The target is a zinc finger CHC2-type domain-containing protein from Anaerobutyricum hallii.

Target sequence: MLLFNDEDKRELLEEVSIYNVCDFLGIEYQNAGCRKSILCPDHLNHNDQHYGSCFIYENTNTAHCFVCNKSFDTIDLLRLNGYGYYDALCQLANLSGSLSRFEKQPDKNNFGYPT

Starting nanobody binder, numbered sequentially along the chain: QVQLVESGGGLVQAGGSLRLSCAASGFTLSDYDGAWYRQAPGKEREWVAAINPGGSGARYADSVKGRFTISRDNAKNTVYLQMNSLKPEDTAVYYCNVYKAILLGRSISYWGQGTQVTVSA

Folding the sequences together gives this model.
Amino acid sequence: MLLFNDEDKRELLEEVSIYNVCDFLGIEYQNAGCRKSILCPDHLNHNDQHYGSCFIYENTNTAHCFVCNKSFDTIDLLRLNGYGYYDALCQLANLSGSLSRFEKQPDKNNFGYPT
Amino acid sequence: QVQLVESGGGLVQAGGSLRLSCAASGFTLSDYDGAWYRQAPGKEREWVAAINPGGSGARYADSVKGRFTISRDNAKNTVYLQMNSLKPEDTAVYYCNVYKAILLGRSISYWGQGTQVTVSA
């Protein structure tokens, strides 16, 4: 069973490139000067028809939509595409290529037990 | 004291031009995206334009493409909006915004107090 403490979550947010998550989800990105742009991933809030409002910030591994005035990390992208919070962490761990790092014995500070 | 101050607004006839300036004080703009928004009375604020920290990647709302140009001068700590071929529907308060992403889904954003642009028929 995969378990994630706060440091594990921070590491996954930093280590798994937003581009890898975009590729996994089928989110296309285009050149926009020194950045890449995507269609706004919050389809319920903004039906973005143009690559011009949502940009990837590589140094922070996030996207920001200027129309929605919202930022999205890799967990947010997965959750907007049907993943629950735990399942999003599991998918980031899978994309990291290092699942064994998160296969932990439960303790009083972690949620859940191995099955 | 961190501040953004917009200037260059005013009254202009349709077809005219204005140049808005957004000067930053108390911090350095060079790490921030620059952006312009506008809000007409009784309407929601809408995004107008944005520009990357280095001055590349200018982007525009469809309603202003080809008429407005965003630019920046990092040495002067200032973002600009050149507005050409102005229409009465461009009448609004124009707000400068700057944005910087930081880790863990947080951001730093500052807003100016706005400058009025009025375009008469």

All structures and binding effects here are computed, and none has been measured.

The first mutant combines Y99N, L103M and G105A in the binder's CDR3. Y99 rests against target Y57, H64 and F66 and hydrogen-bonds to target H64 and S71, while L103 contacts target T60 and G105 grazes target T62. Calculations indicate that the combination strongly disfavors complex formation, so the starting design remains the baseline. The mutant has no reliable bound model. Losing the large Y99 ring is a plausible cause, though the mutations cannot be separated.

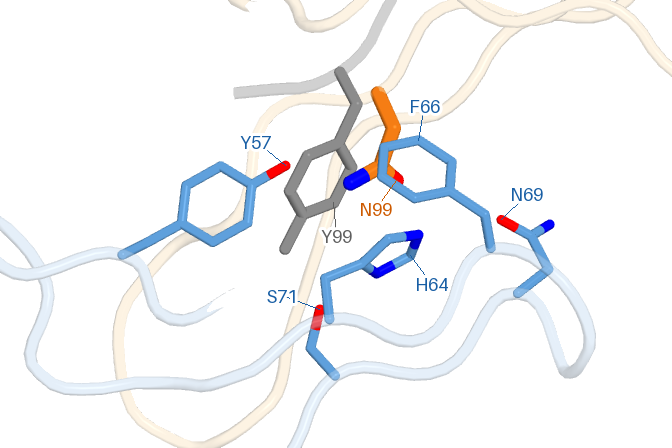
Y99N near target Y57, H64, F66 and S71, with the old side chain gray, the new one orange and target residues blue. The close-ups each come from a single predicted structure, whose polar contacts are dashed; some don't hold up in repeat predictions, and the text doesn't count them.

The next mutant pairs D33E with Y99T. D33, in CDR1, forms a salt bridge with target R35, hydrogen-bonds to target Y57 and touches target F66; Y99 also lies against target Y57 and F66. Grafting both onto the baseline greatly loosens its predicted grip, and no binding position is clear. Glutamate keeps the charge but reaches farther, and threonine cannot cover a ring's surface, so either could be responsible.

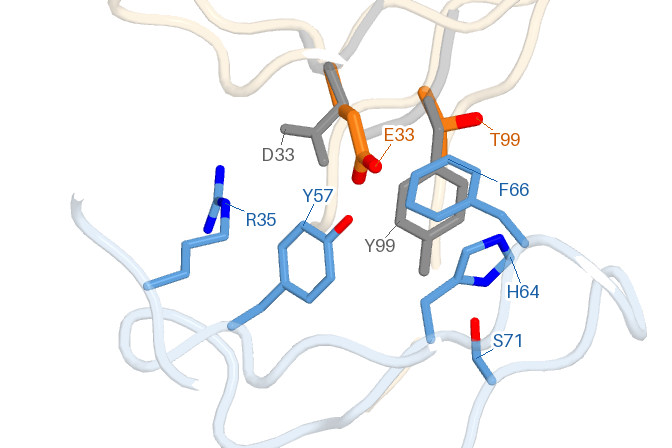
D33E and Y99T, overlaid on the baseline's pose, near target R35, Y57, H64 and F66.

L29I in CDR1 comes with N52L and G54D in CDR2. L29 and G54 have no steady target contact, whereas N52 touches target C34 and R35 and hydrogen-bonds to the backbone of target A32. This mutant is predicted to associate more readily and becomes the baseline. L52 trades the hydrogen bond for contact spanning target G33, C34, R35 and F55. D54 meets target C34, binder S56 now meets target G33, and I29 stays off the interface. Broader nonpolar contact may contribute to the gain.

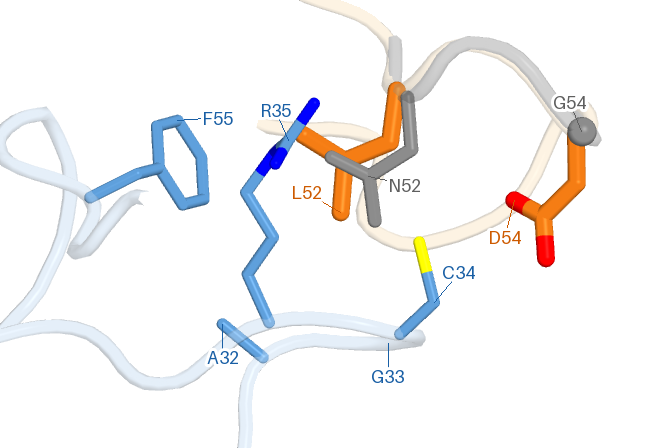
N52L and G54D beside target A32, G33, C34, R35 and F55.

D33N and L103A alter the aspartate bonded to target R35 and Y57 and a leucine that now only skims target N59 and T60. Calculations indicate that the pair strongly disfavors binding. The model settles on no dependable arrangement. Since L103 makes so little contact, the lost charge at binder position 33 is the likelier explanation.

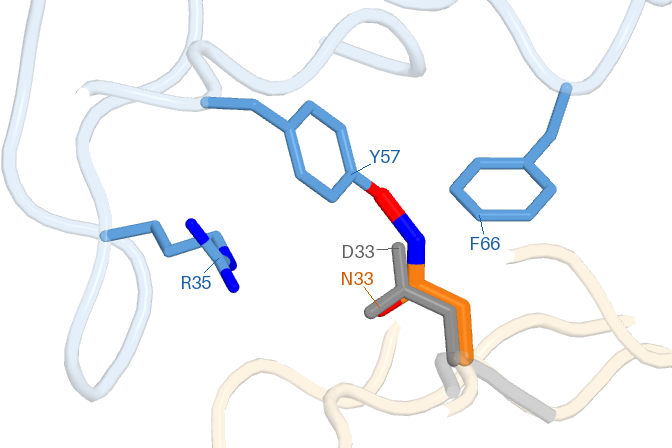
D33N with target R35, Y57 and F66.

P53D in CDR2 is tried with L103R. Both old residues sit at the margin, P53 brushing target R35 and L103 brushing target N59 and T60. Adding them tightens the predicted grip, and both enter the baseline. D53 forms a salt bridge with target R35, while R103 only grazes target T60. Binder D33 loses touch with target F66, and binder L52 with target G33. Extra negative charge beside the target arginine probably helps, although P53D is not tested alone.

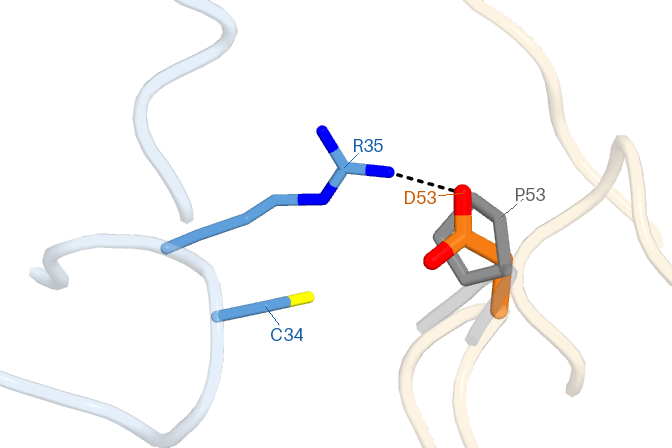
P53D next to target C34 and R35.

A50I and L52Q both lie in CDR2, where A50 contacts target F66 and L52 contacts target C34, R35 and F55. The mutant is expected to associate less readily than the baseline. I50 reaches target F55 as well as F66. Q52 hydrogen-bonds to the backbone of target A32, C34 and R35 but leaves target F55. The added bonds may not repay the cost of burying a polar amide, or isoleucine may crowd its site.

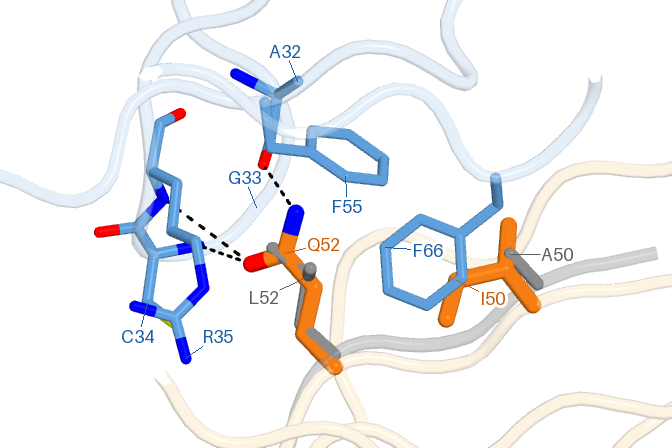
L52Q and A50I among target A32, C34, R35, F55 and F66.

L52N alone restores the original residue where leucine lies against target C34, R35 and F55. Calculations indicate that this disfavors complex formation. N52 keeps those neighbors and regains the hydrogen bond to the backbone of target A32. With the position isolated, the inference is that this patch prefers leucine's nonpolar surface to an amide, even a hydrogen-bonded one.

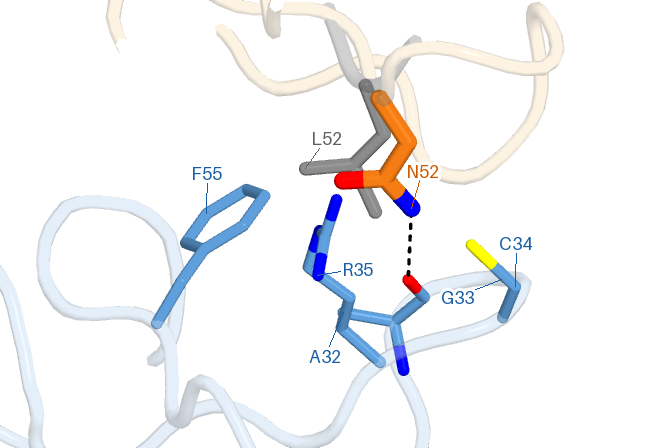
L52N beside target A32, C34, R35 and F55.

S56G removes a CDR2 side chain from a residue that touches target G33 and hydrogen-bonds to the backbone of target C34. The mutation loosens the baseline's modelled grip. G56 loses the bond and makes only faint contact with target G33, suggesting that the serine helps fasten CDR2 to this target loop.

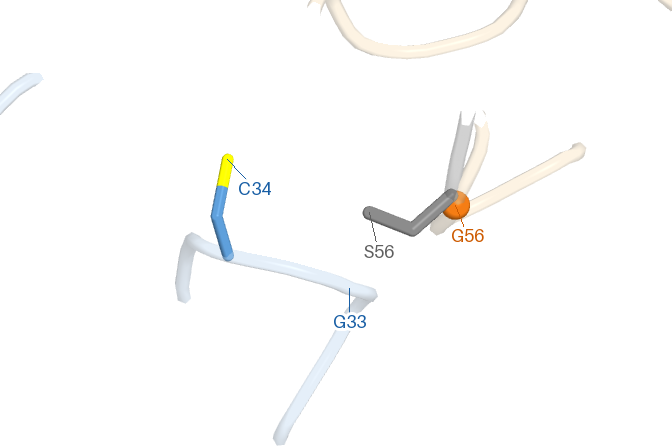
S56G near target G33 and C34.

D33P, L52F and I102P span all three CDRs. D33 bonds to target R35 and Y57, L52 contacts target C34, R35 and F55, and I102 skims target T60. The mutant is predicted to associate far less readily, and its placement is uncertain. Proline cannot reproduce the aspartate's polar bonds, but the bulky phenylalanine or a distorted CDR3 could also be at fault.

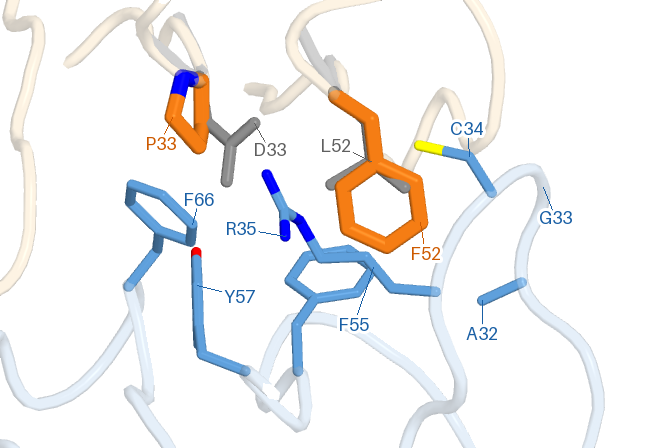
L52F and D33P, overlaid on the baseline's pose, near target C34, R35, F55 and Y57.

Y99F removes the hydroxyl from the ring that lies against target Y57, H64 and F66 and hydrogen-bonds to target S71. Calculations indicate a roughly neutral effect on binding, and the baseline keeps tyrosine. F99 retains the ring contacts without the hydrogen bond, so the ring appears to matter more than the hydroxyl. The salt bridge from binder D33 to target R35 also disappears, with no evident penalty.

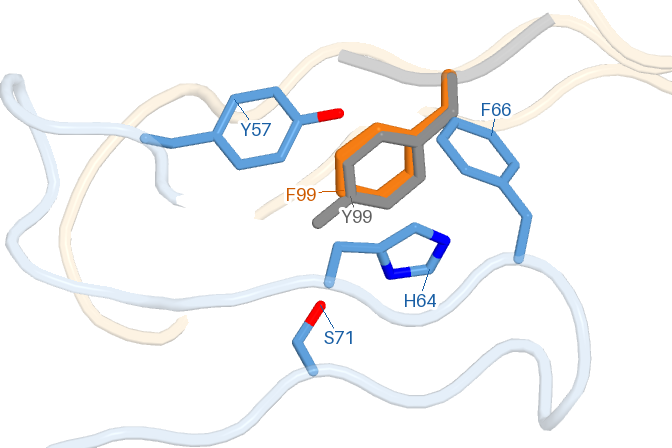
Y99F among target Y57, H64, F66 and S71.

S56V is combined with N97W at the base of CDR3. S56 touches target G33 and bonds to the backbone of target C34, while N97 just reaches target F66. Grafting the pair onto the baseline weakens its predicted hold. V56 keeps the contact but loses the bond, and W97 spreads over target H64, F66 and N69. Binder D54 gains a bond to the target C34 backbone, and binder L104 meets target L13. The missing serine hydroxyl would fit the S56G result, though tryptophan's bulk may also cost something.

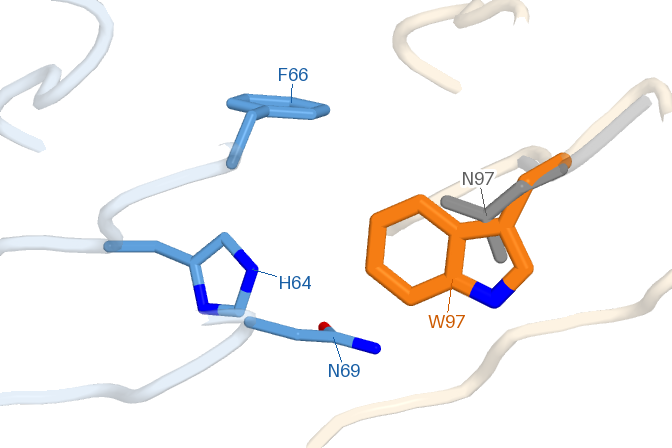
N97W beside target H64, F66 and N69.

S107P changes a CDR3 residue with no steady target contact. This mutant is predicted to associate more readily and becomes the baseline. P107 itself only brushes target S71, but binder D33 regains contact with target F66 and binder L104 settles against target L13. Proline restricts the backbone, so it may hold CDR3 in a shape that suits the target.

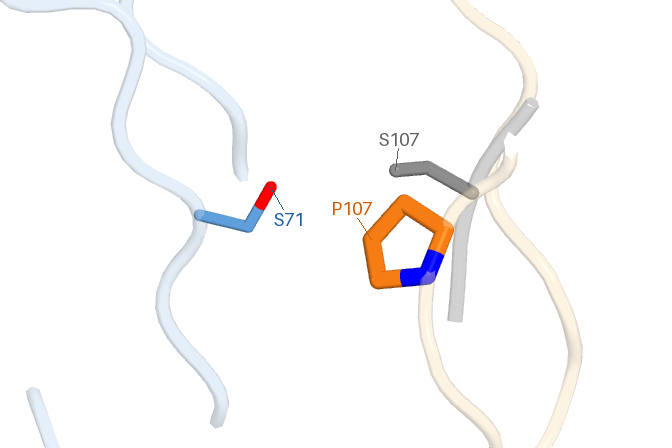
S107P near target S71.

D54F puts an aromatic ring in place of the aspartate resting on target C34. Calculations indicate that it strongly disfavors complex formation. F54 hardly reaches target C34, and binder S56 loses contact with target G33. The ring may unsettle the CDR2 turn, and it removes negative charge near target R35, but the contacts alone do not explain so large an effect.

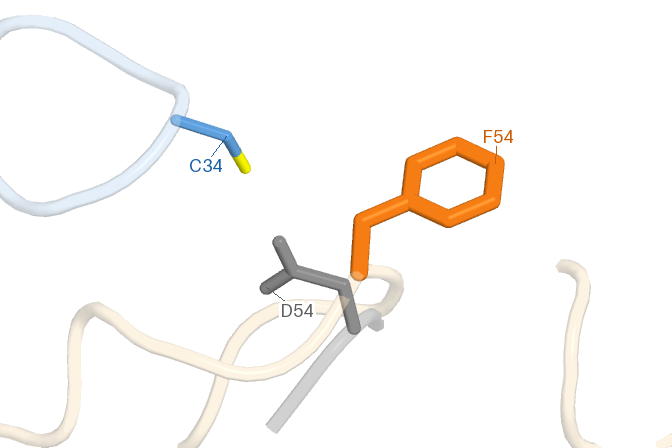
D54F next to target C34.

D33L and A35W in CDR1 come with R59I in CDR2. D33 bonds to target R35 and Y57, A35 sits against target F66, and R59 contacts target F55 and hydrogen-bonds to the backbone of target Y51. Together they greatly loosen the predicted grip, leaving no trustworthy bound model. Two polar anchors are gone and tryptophan may crowd target F66, so no single mutation can be blamed.

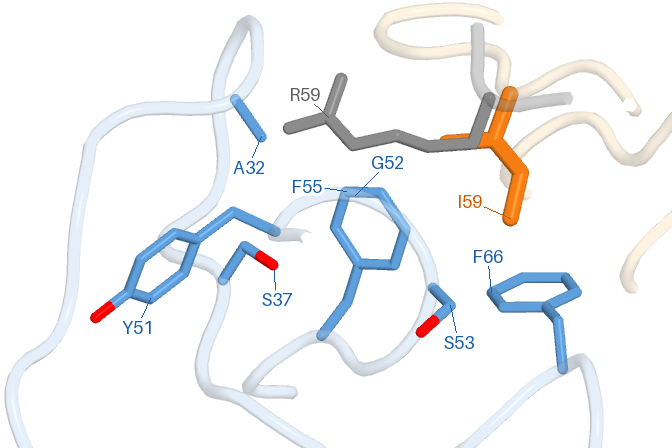
R59I near target Y51, G52, S53 and F55.

D33N is now tried alone, at the aspartate that pairs with target R35, hydrogen-bonds to target Y57 and touches target F66. The mutant is expected to associate far less readily, and no convincing complex emerges. Asparagine is about the same size but neutral, which points to the carboxylate. Because Y99F tolerates losing the salt bridge, the bond to target Y57 or the charge itself may matter more than that particular pairing.

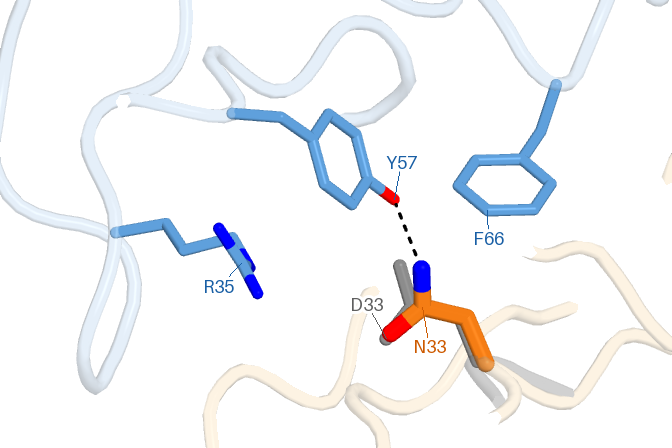
D33N alone, with target R35, Y57 and F66.

Y99D is paired with L104M. Y99 contacts target Y57, H64, F66 and S71, and L104 lies along a target helix at R10, L13 and E14. Calculations indicate that the pair strongly disfavors binding. D99 only hydrogen-bonds to target H64, M104 loses target E14, and binder D33 and D53 both lose their salt bridges to target R35. A small charged group probably suits this aromatic patch poorly, though L104M may contribute.

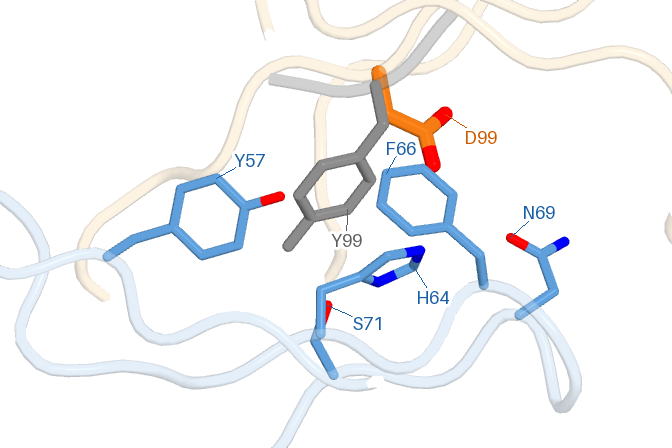
Y99D among target Y57, H64, F66 and S71.

Y99V places a small hydrophobic residue where tyrosine meets target Y57, H64, F66 and S71. It loosens the baseline's predicted grip. V99 keeps target H64 and F66 but loses target Y57 and S71. Binder P107 moves against target S71, while binder D33 loses its salt bridge and binder L104 leaves target E14. Set beside Y99F, this suggests that hydrophobicity is not enough without a ring's reach.

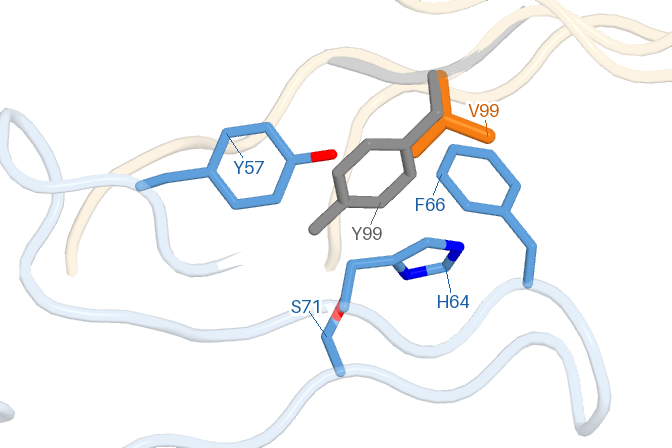
Y99V among target Y57, H64, F66 and S71.

The best design overall is the baseline established by S107P, which also carries L29I, N52L, P53D, G54D and L103R. It is predicted to bind far better than the start, with a confidently modelled interface.

Final sequence: QVQLVESGGGLVQAGGSLRLSCAASGFTISDYDGAWYRQAPGKEREWVAAILDDGSGARYADSVKGRFTISRDNAKNTVYLQMNSLKPEDTAVYYCNVYKAIRLGRPISYWGQGTQVTVSA

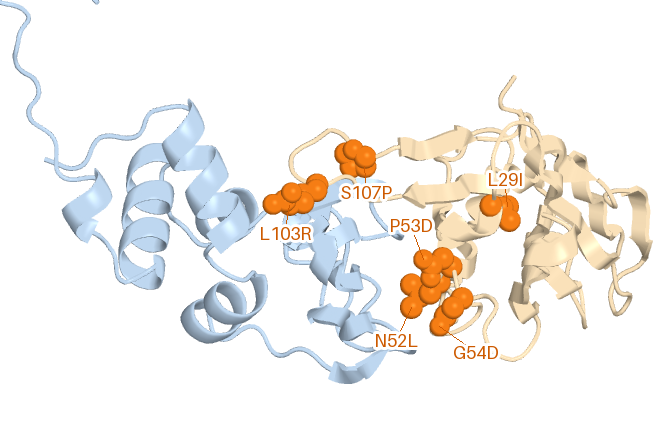
The final complex, with the target pale blue, the binder pale orange and side chains that differ from the start as orange spheres.

The predictions favor a binder that covers the target's aromatic patch at Y57, H64 and F66 with a ring at binder position 99, either tyrosine or phenylalanine. Binder A35 and A50, with framework Y37 and W47, also surround target F66. Beside target R35 and Y57, they favor aspartate at binder position 33, with D53 as a further partner for the arginine. Along target G33 to R35, they favor leucine at binder position 52, aspartate over phenylalanine at 54 and a hydrogen-bonding serine at 56.

Proline is favored at binder position 107, probably for loop shape. In the final model, binder L104 lies on the target helix, R103 forms a salt bridge with target E14, and R59 contacts target Y51 and F55, though none is tested alone. The predictions argue against neutralizing binder D33, shrinking the ring at 99, placing an amide at 52 or removing the hydroxyl at 56. Added hydrogen bonds or bulk do not by themselves improve predicted binding.